# Fitting an antibody to a charged helical surface

A surface that mixes charged and oily side chains sets a binder two jobs. It has to cover the hydrophobic groups, and it has to offer partners to any charges it pulls out of water. The target here, a DUF7662 domain-containing protein from Eubacteriales (possibly one domain of a longer chain), posed that problem on a largely helical face.

Target sequence: MGMPKGDKYIGLTRFLEKSNEDKLTLSFAQIESLIGDSLPLSAKVHRAFWSNTKTHSVAYGWMNANYRTIDVDLGNELITFKKS

Starting antibody Fv: VH: EVQLQESGPSLVKPSQTLSLTCSVTGDSSALNVWSWIRKFPGNKLEYMGYIRYLGRTFYHPSLKSRISITRDTSKNQHYLQLSSVTTEDTATYYCANDIKPYWGEGTLVTVSA VL: DIVLTQSPATLSVTPGDSVSLSCRASQSIKKSLHWYQQKSHESPRLLIKYAFIQMSGIPSRFSGSGSGTDFTLSINSVETEDFGMYFCQQVKGKLDTFGGGTKLEIK

Predicted structure:
């Protein structure tokens, strides 16, 4: 009955499900706008936060839409998603 | 507070183009999916299509020959055009934000000779 | 197209009754289903997103369950303000579809 994994990230899922692109790049600010909430500090400093594993609640945001992360650019604050 | 308001003619003659405007206030996000949905007499709902933040569109296959969804980001407006209408296009038309989501108030469009 | 079949078409109840509304998808949509209430002359009001996530401001008597093809909206102890139409919407992929609706009316 608790909140499901990935609830915070549903806005990202919905956006990606509506995508026609095989690949797209989003900034941290764009992802925050889609989810209506801030990303945690670990998202901004640790590449592993963006790993394609359902042990991380954020990963439901893109994996539920059949995308995976293929590039993590912490310096420019960009994440690239590719349709699985 | 976000508000979506549909506007346009409430009566359109058959064979003409139905043109509607969705005006958005209170939402400054550029990264959205803006859709049009219509409700027919008898409460049947149809998802018509959408336009995304980079201007990419998707249209319901049954409408793709007649529908156009466009936008003017400087006015925070999106537009629906549906050409060659018949009486079967009589419906309440809603614009919506798919992401949050939000729906507009809806506007009834009657197609009648 | 993913077809959603809602049942029953009409549900007549007395305030205080508990009810369940069904939405069945023609293929698995996992949890990609929203529930809406629509009262006369109003816009649809989102109650439950992604099968079971209750929206802020929605009374706790509304809950959702299900996954895959079978989904349920439950209303525990119906109140007079709850009468109206209820729709399910599938949100998997690009083309959304809606169920035909269930009318909840006073007996």

All structures and binding effects below are model predictions, and experiments might show something different. H: and L: mark the antibody's heavy and light chains, each numbered sequentially, and residues without a prefix belong to the target. Each mutant was built on the best design so far, called the template, and compared with it.

## Around R14 and K18

L:V91R was predicted to be strongly deleterious. In CDR-L3, the valine had rested against R14 and hydrogen-bonded to it through the backbone. The mutant could not be placed reliably on the target, perhaps because it set a long, positive side chain beside another arginine.

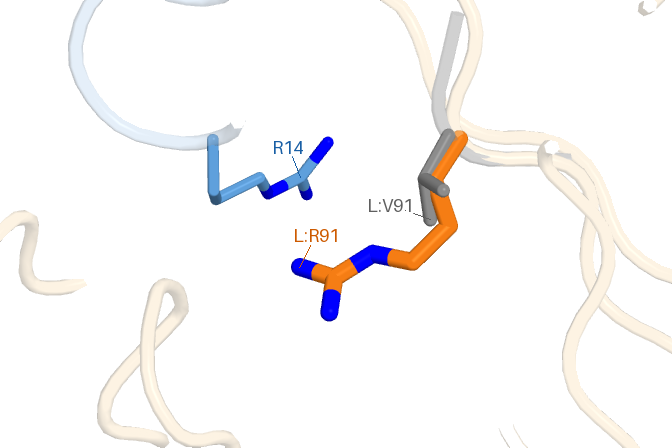
L:V91R beside R14, with the old side chain in gray, the new one in orange and target residues in blue. Each close-up shows one of several predicted models, with close polar atoms joined by dashes; the discussion ignores those that don't recur across predictions.

Together, L:S32N and L:G93S lowered predicted affinity. L:S32 had made no lasting contact, and L:G93 had only grazed R14, E17 and K18. The mutant's binding mode was uncertain, and these sparse contacts did not explain the loss.

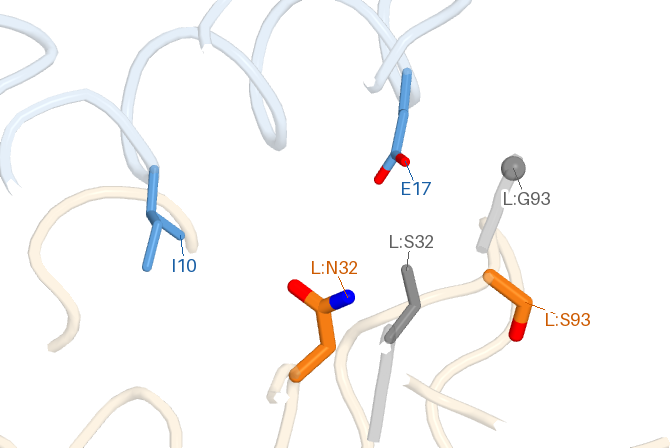
L:S32N and L:G93S, shown with I10 and E17.

H:D98E was predicted to weaken binding greatly. This CDR-H3 aspartate had formed salt bridges with both R14 and K18, whereas the glutamate version gave no dependable complex. The charge was unchanged, so one extra methylene may have been enough to misplace the carboxylate.

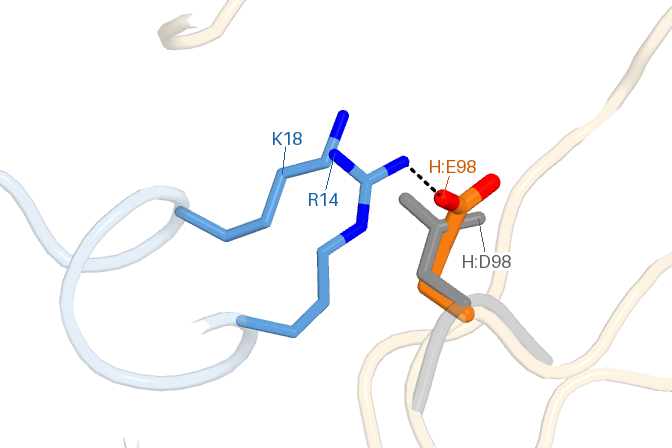
H:D98E with R14 and K18.

With H:A30D and L:K94R, the antibody was more likely to bind, by the model, and this mutant became the template. Neither residue at H:30 held a steady contact. L:R94 kept the lysine's backbone hydrogen bond to K18 and packed against K18 and N20. The hydrogen bond to N20 disappeared, as did a close approach to the like-charged K83, while H:D98 gained packing on K18. The new contacts pointed toward L:R94, but neither change was tested alone.

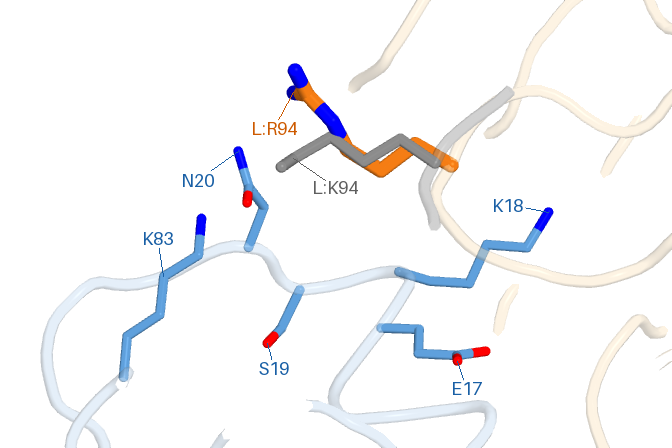
L:K94R among E17, K18, S19, N20 and K83.

Predicted affinity fell steeply with H:Y50R. The CDR-H2 tyrosine had lain against K18 and hydrogen-bonded to its backbone. No convincing complex emerged with arginine, which removed the ring and may also have repelled the lysine.

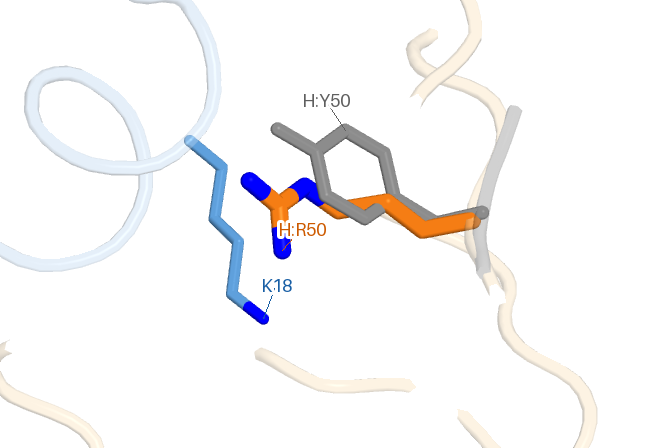
H:Y50R near K18, with the mutant laid onto the template's pose.

## The surface around F15 and Q30

H:L31V was predicted to be strongly beneficial and was carried forward. In CDR-H1, leucine had touched F15, Q30 and L34, while valine touched only the last two. Its neighbors gained, however: H:D30 hydrogen-bonded to Q30, H:V33 packed on F15, and H:R52 bonded to the K18 backbone, although H:D98 lost its packing on K18. The smaller side chain probably let the loops settle more favorably.

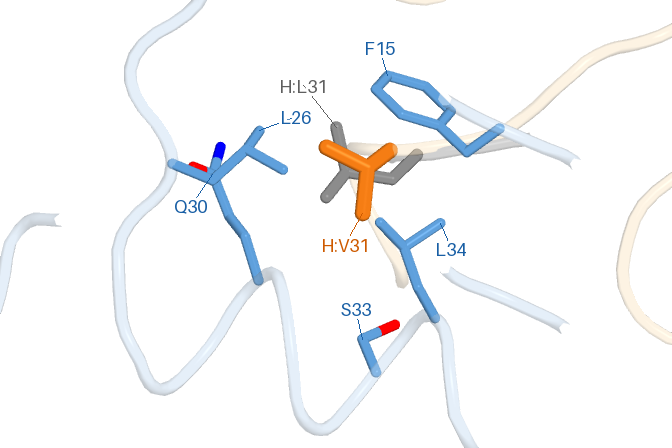
H:L31V with F15, L26, Q30, S33 and L34.

Combining H:S29L with H:V31W made binding much less likely, by the model. Leucine could not replace the serine's hydrogen bond to S33. Tryptophan reached S33 as well as Q30 and L34, but H:D30 and H:Y53 lost their hydrogen bonds to Q30, and H:R52 lost its bond to the K18 backbone. Crowding, the missing hydroxyl or both could have been responsible.

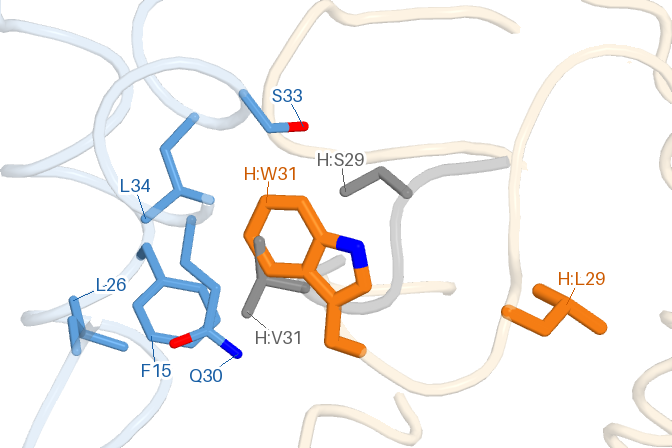
H:S29L and H:V31W with F15, L26, Q30, S33 and L34.

H:R52M and H:P101L together increased predicted affinity, giving a new template. The arginine had made a salt bridge with E21 and hydrogen bonds to K18 and S19. Methionine instead packed against F15, K18 and S19, plausibly a good use of a flexible, nonpolar chain. H:Y53, H:R56 and H:D98 gained packing on L24, E21 and K18, respectively, while the H:D98 salt bridge to R14 and two packing contacts were lost. H:101 stayed clear of the target, so any contribution from it was probably indirect.

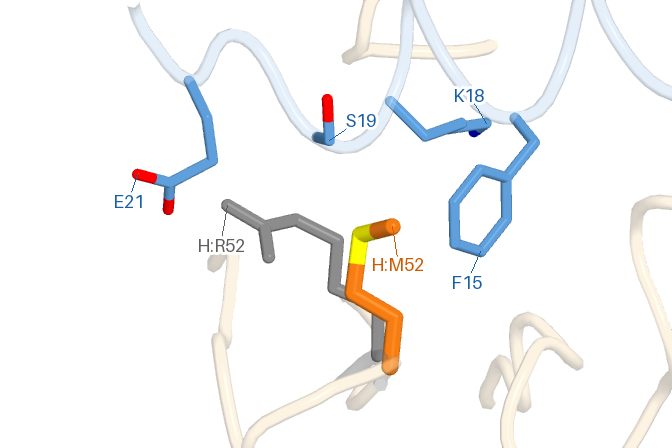
H:R52M with F15, K18, S19 and E21.

The reversion H:V31L was predicted to weaken binding. In this background, both side chains touched F15, Q30 and L34. With leucine, L:F52 picked up P4, but H:D30 lost its hydrogen bond to Q30 and H:Y53 left L24. Again, size at H:31 seemed to matter through its neighbors.

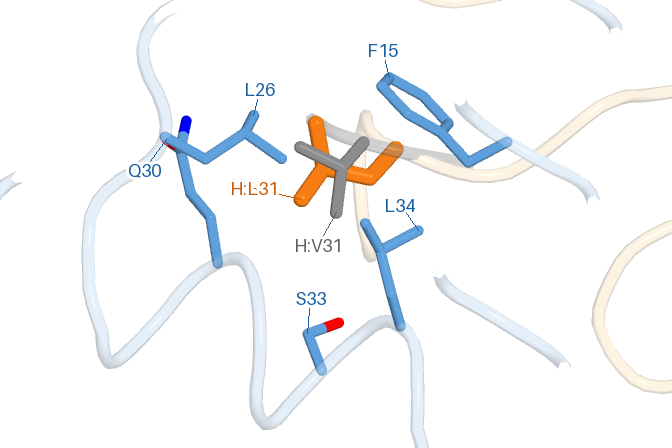
H:V31L with F15, L26, Q30, S33 and L34.

## The K18 contacts and the rim

Pairing H:Y50I with L:D96E sharply decreased predicted affinity. Isoleucine lost the tyrosine's bond to the K18 backbone and scarcely reached that residue. L:D96 had bridged R14 and K18, but glutamate held only K18. Contacts also shifted in CDR-H1, where H:S29 let go of S33.

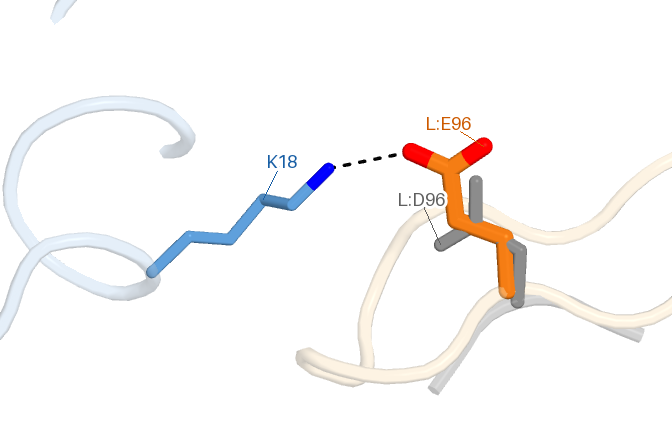
L:D96E near K18, with the template laid onto the mutant's pose.

H:S29N plus L:D96L was predicted to be highly deleterious, and the model found no trustworthy arrangement. The serine had bonded to S33, and the aspartate had paired with R14 and K18. Putting leucine beside two positive charges was the likelier problem, though the changes were not separated.

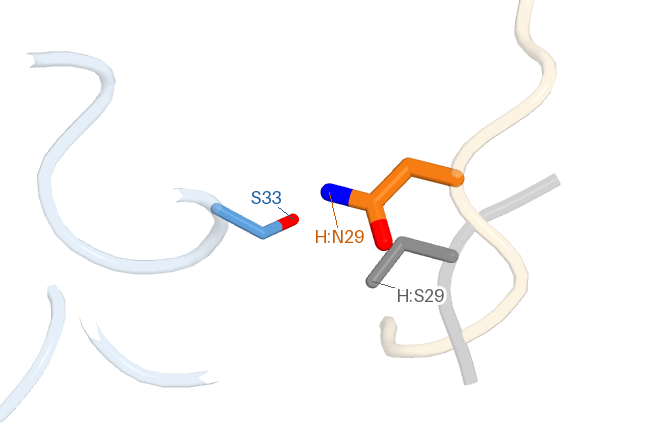
H:S29N near S33, with the mutant laid onto the template's pose.

L:Y50I was predicted to be roughly neutral, so the template stayed as it was. Isoleucine preserved the CDR-L2 tyrosine's packing on I10 and added D7, while L:R94 lost its backbone bond to K18. A nonpolar contact apparently sufficed here, with or without a ring.

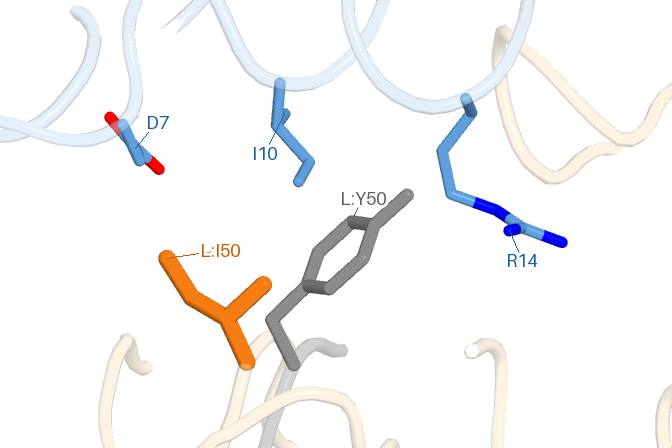
L:Y50I with D7, I10 and R14.

The mutant carrying H:I99P and L:D96P was far less likely to bind, by the model, and had no well-defined position on the target. H:I99 had covered R14, F15 and L34, and L:D96 had supplied two salt bridges. Besides replacing those side chains, the prolines may have distorted both CDR3 loops.

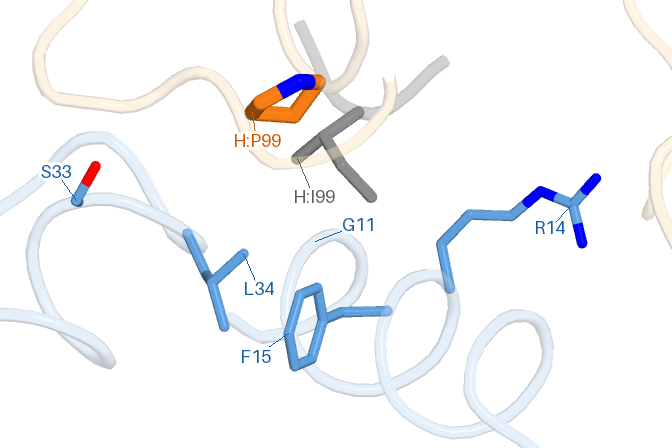
H:I99P with G11, R14, F15, S33 and L34, with the mutant laid onto the template's pose.

On its own, H:Y50I caused a large drop in predicted affinity. Isoleucine packed on K18 but could not hydrogen-bond to its backbone. H:L54 gained contacts with E21 and L24, while the H:D30 bond to Q30 was lost. As with arginine, the tyrosine's combination of ring and hydroxyl seemed hard to replace. This change could also have accounted for the earlier result with L:D96E, leaving that glutamate's effect unresolved.

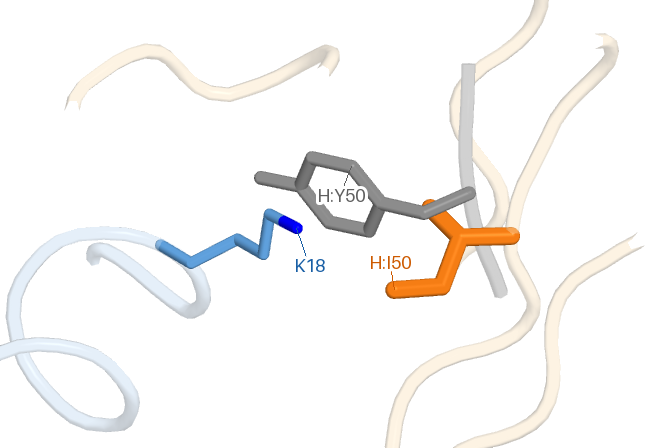
H:Y50I beside K18.

H:S29V with L:I53L was predicted to be deleterious. Valine gave up the hydrogen bond to S33, and nearby H:D30 lost Q30 and H:V31 lost F15. L:I53 had only brushed D7, whereas leucine packed on M3. The cost plausibly lay in CDR-H1, although neither change was isolated.

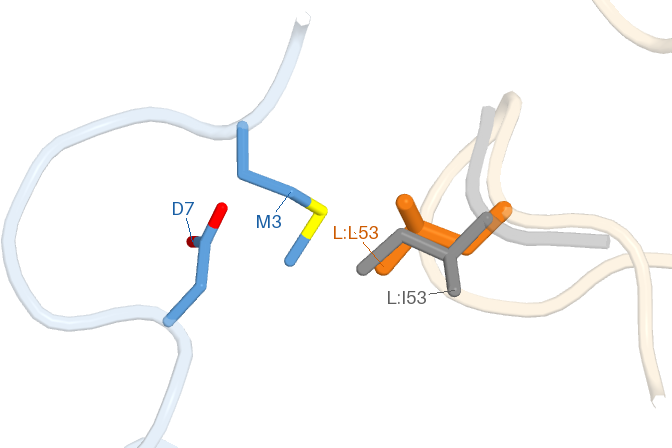
L:I53L with M3 and D7.

## Heavy-chain side chains facing F15

Restoring two starting residues, through H:V31L and H:M52R, was predicted to weaken binding severely. Leucine kept the valine's contacts. Arginine recovered its polar bonds to K18, S19 and E21 but gave up methionine's packing on F15 and K18. H:D30 and H:Y53 both lost Q30. The decline exceeded that of H:V31L alone, suggesting that methionine suited H:52 better despite forming no salt bridge.

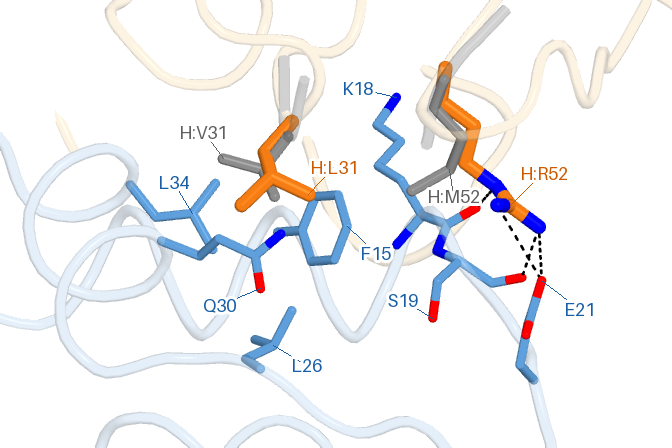
H:V31L and H:M52R with F15, K18, S19, E21, L26, Q30 and L34.

H:V33Y decreased predicted affinity by a wide margin. Tyrosine kept the valine's contact with K18, added packing on F15 and hydrogen-bonded to the target backbone at F15 and S19. Yet H:M52 lost K18, and H:Y53 lost L24 and Q30. The ring probably won its contacts by displacing CDR-H2.

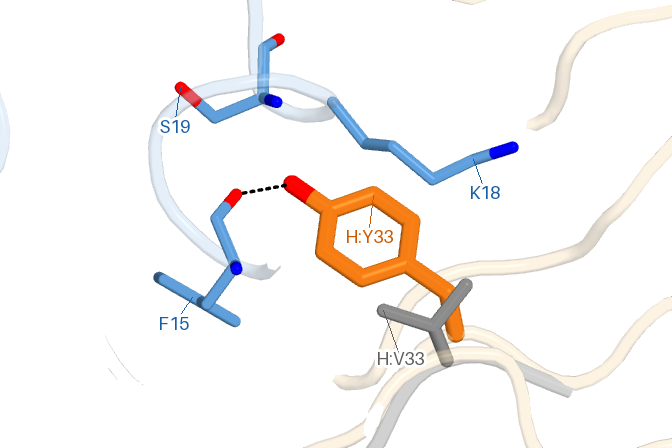
H:V33Y with F15, K18 and S19.

## What this target wants

The best design carried H:A30D, H:L31V, H:R52M, H:P101L and L:K94R. It had a confidently modelled interface and was predicted to bind far more strongly than the starting antibody.

Final sequence: VH: EVQLQESGPSLVKPSQTLSLTCSVTGDSSDVNVWSWIRKFPGNKLEYMGYIMYLGRTFYHPSLKSRISITRDTSKNQHYLQLSSVTTEDTATYYCANDIKLYWGEGTLVTVSA VL: DIVLTQSPATLSVTPGDSVSLSCRASQSIKKSLHWYQQKSHESPRLLIKYAFIQMSGIPSRFSGSGSGTDFTLSINSVETEDFGMYFCQQVKGRLDTFGGGTKLEIK

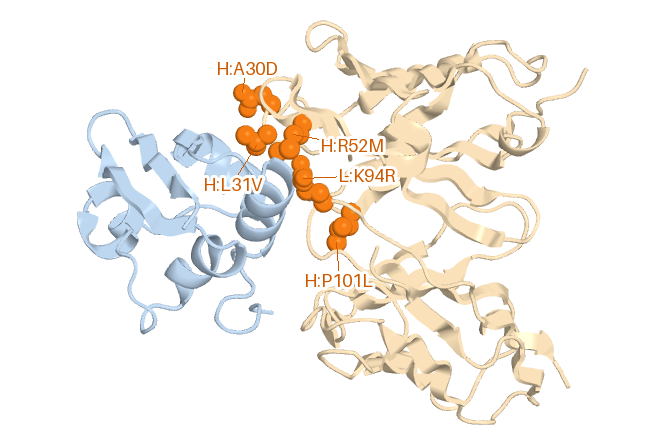
The final complex, with the target in pale blue, the antibody in pale orange and side chains that differ from the start as orange spheres.

Around R14 and K18, the predictions favored a short acid at H:98, tyrosine at H:50 and valine at L:91. Aspartate at L:96 paired with both charges, and L:R94 packed on K18 and N20, though neither position was varied alone. Arginine at H:50 or L:91, or glutamate at H:98, was predicted to be very costly.

Over F15 and L34, they favored modest nonpolar side chains: valine at H:31 and H:33 and methionine at H:52, with H:I99 completing the cover. H:S29, H:D30 and H:Y53 bordered this patch with hydrogen bonds to S33 and Q30, while L:50 tolerated either tyrosine or isoleucine. Above all, the predictions argued against extra bulk at H:31 and H:33, where a side chain could keep or add contacts while its neighbors lost theirs.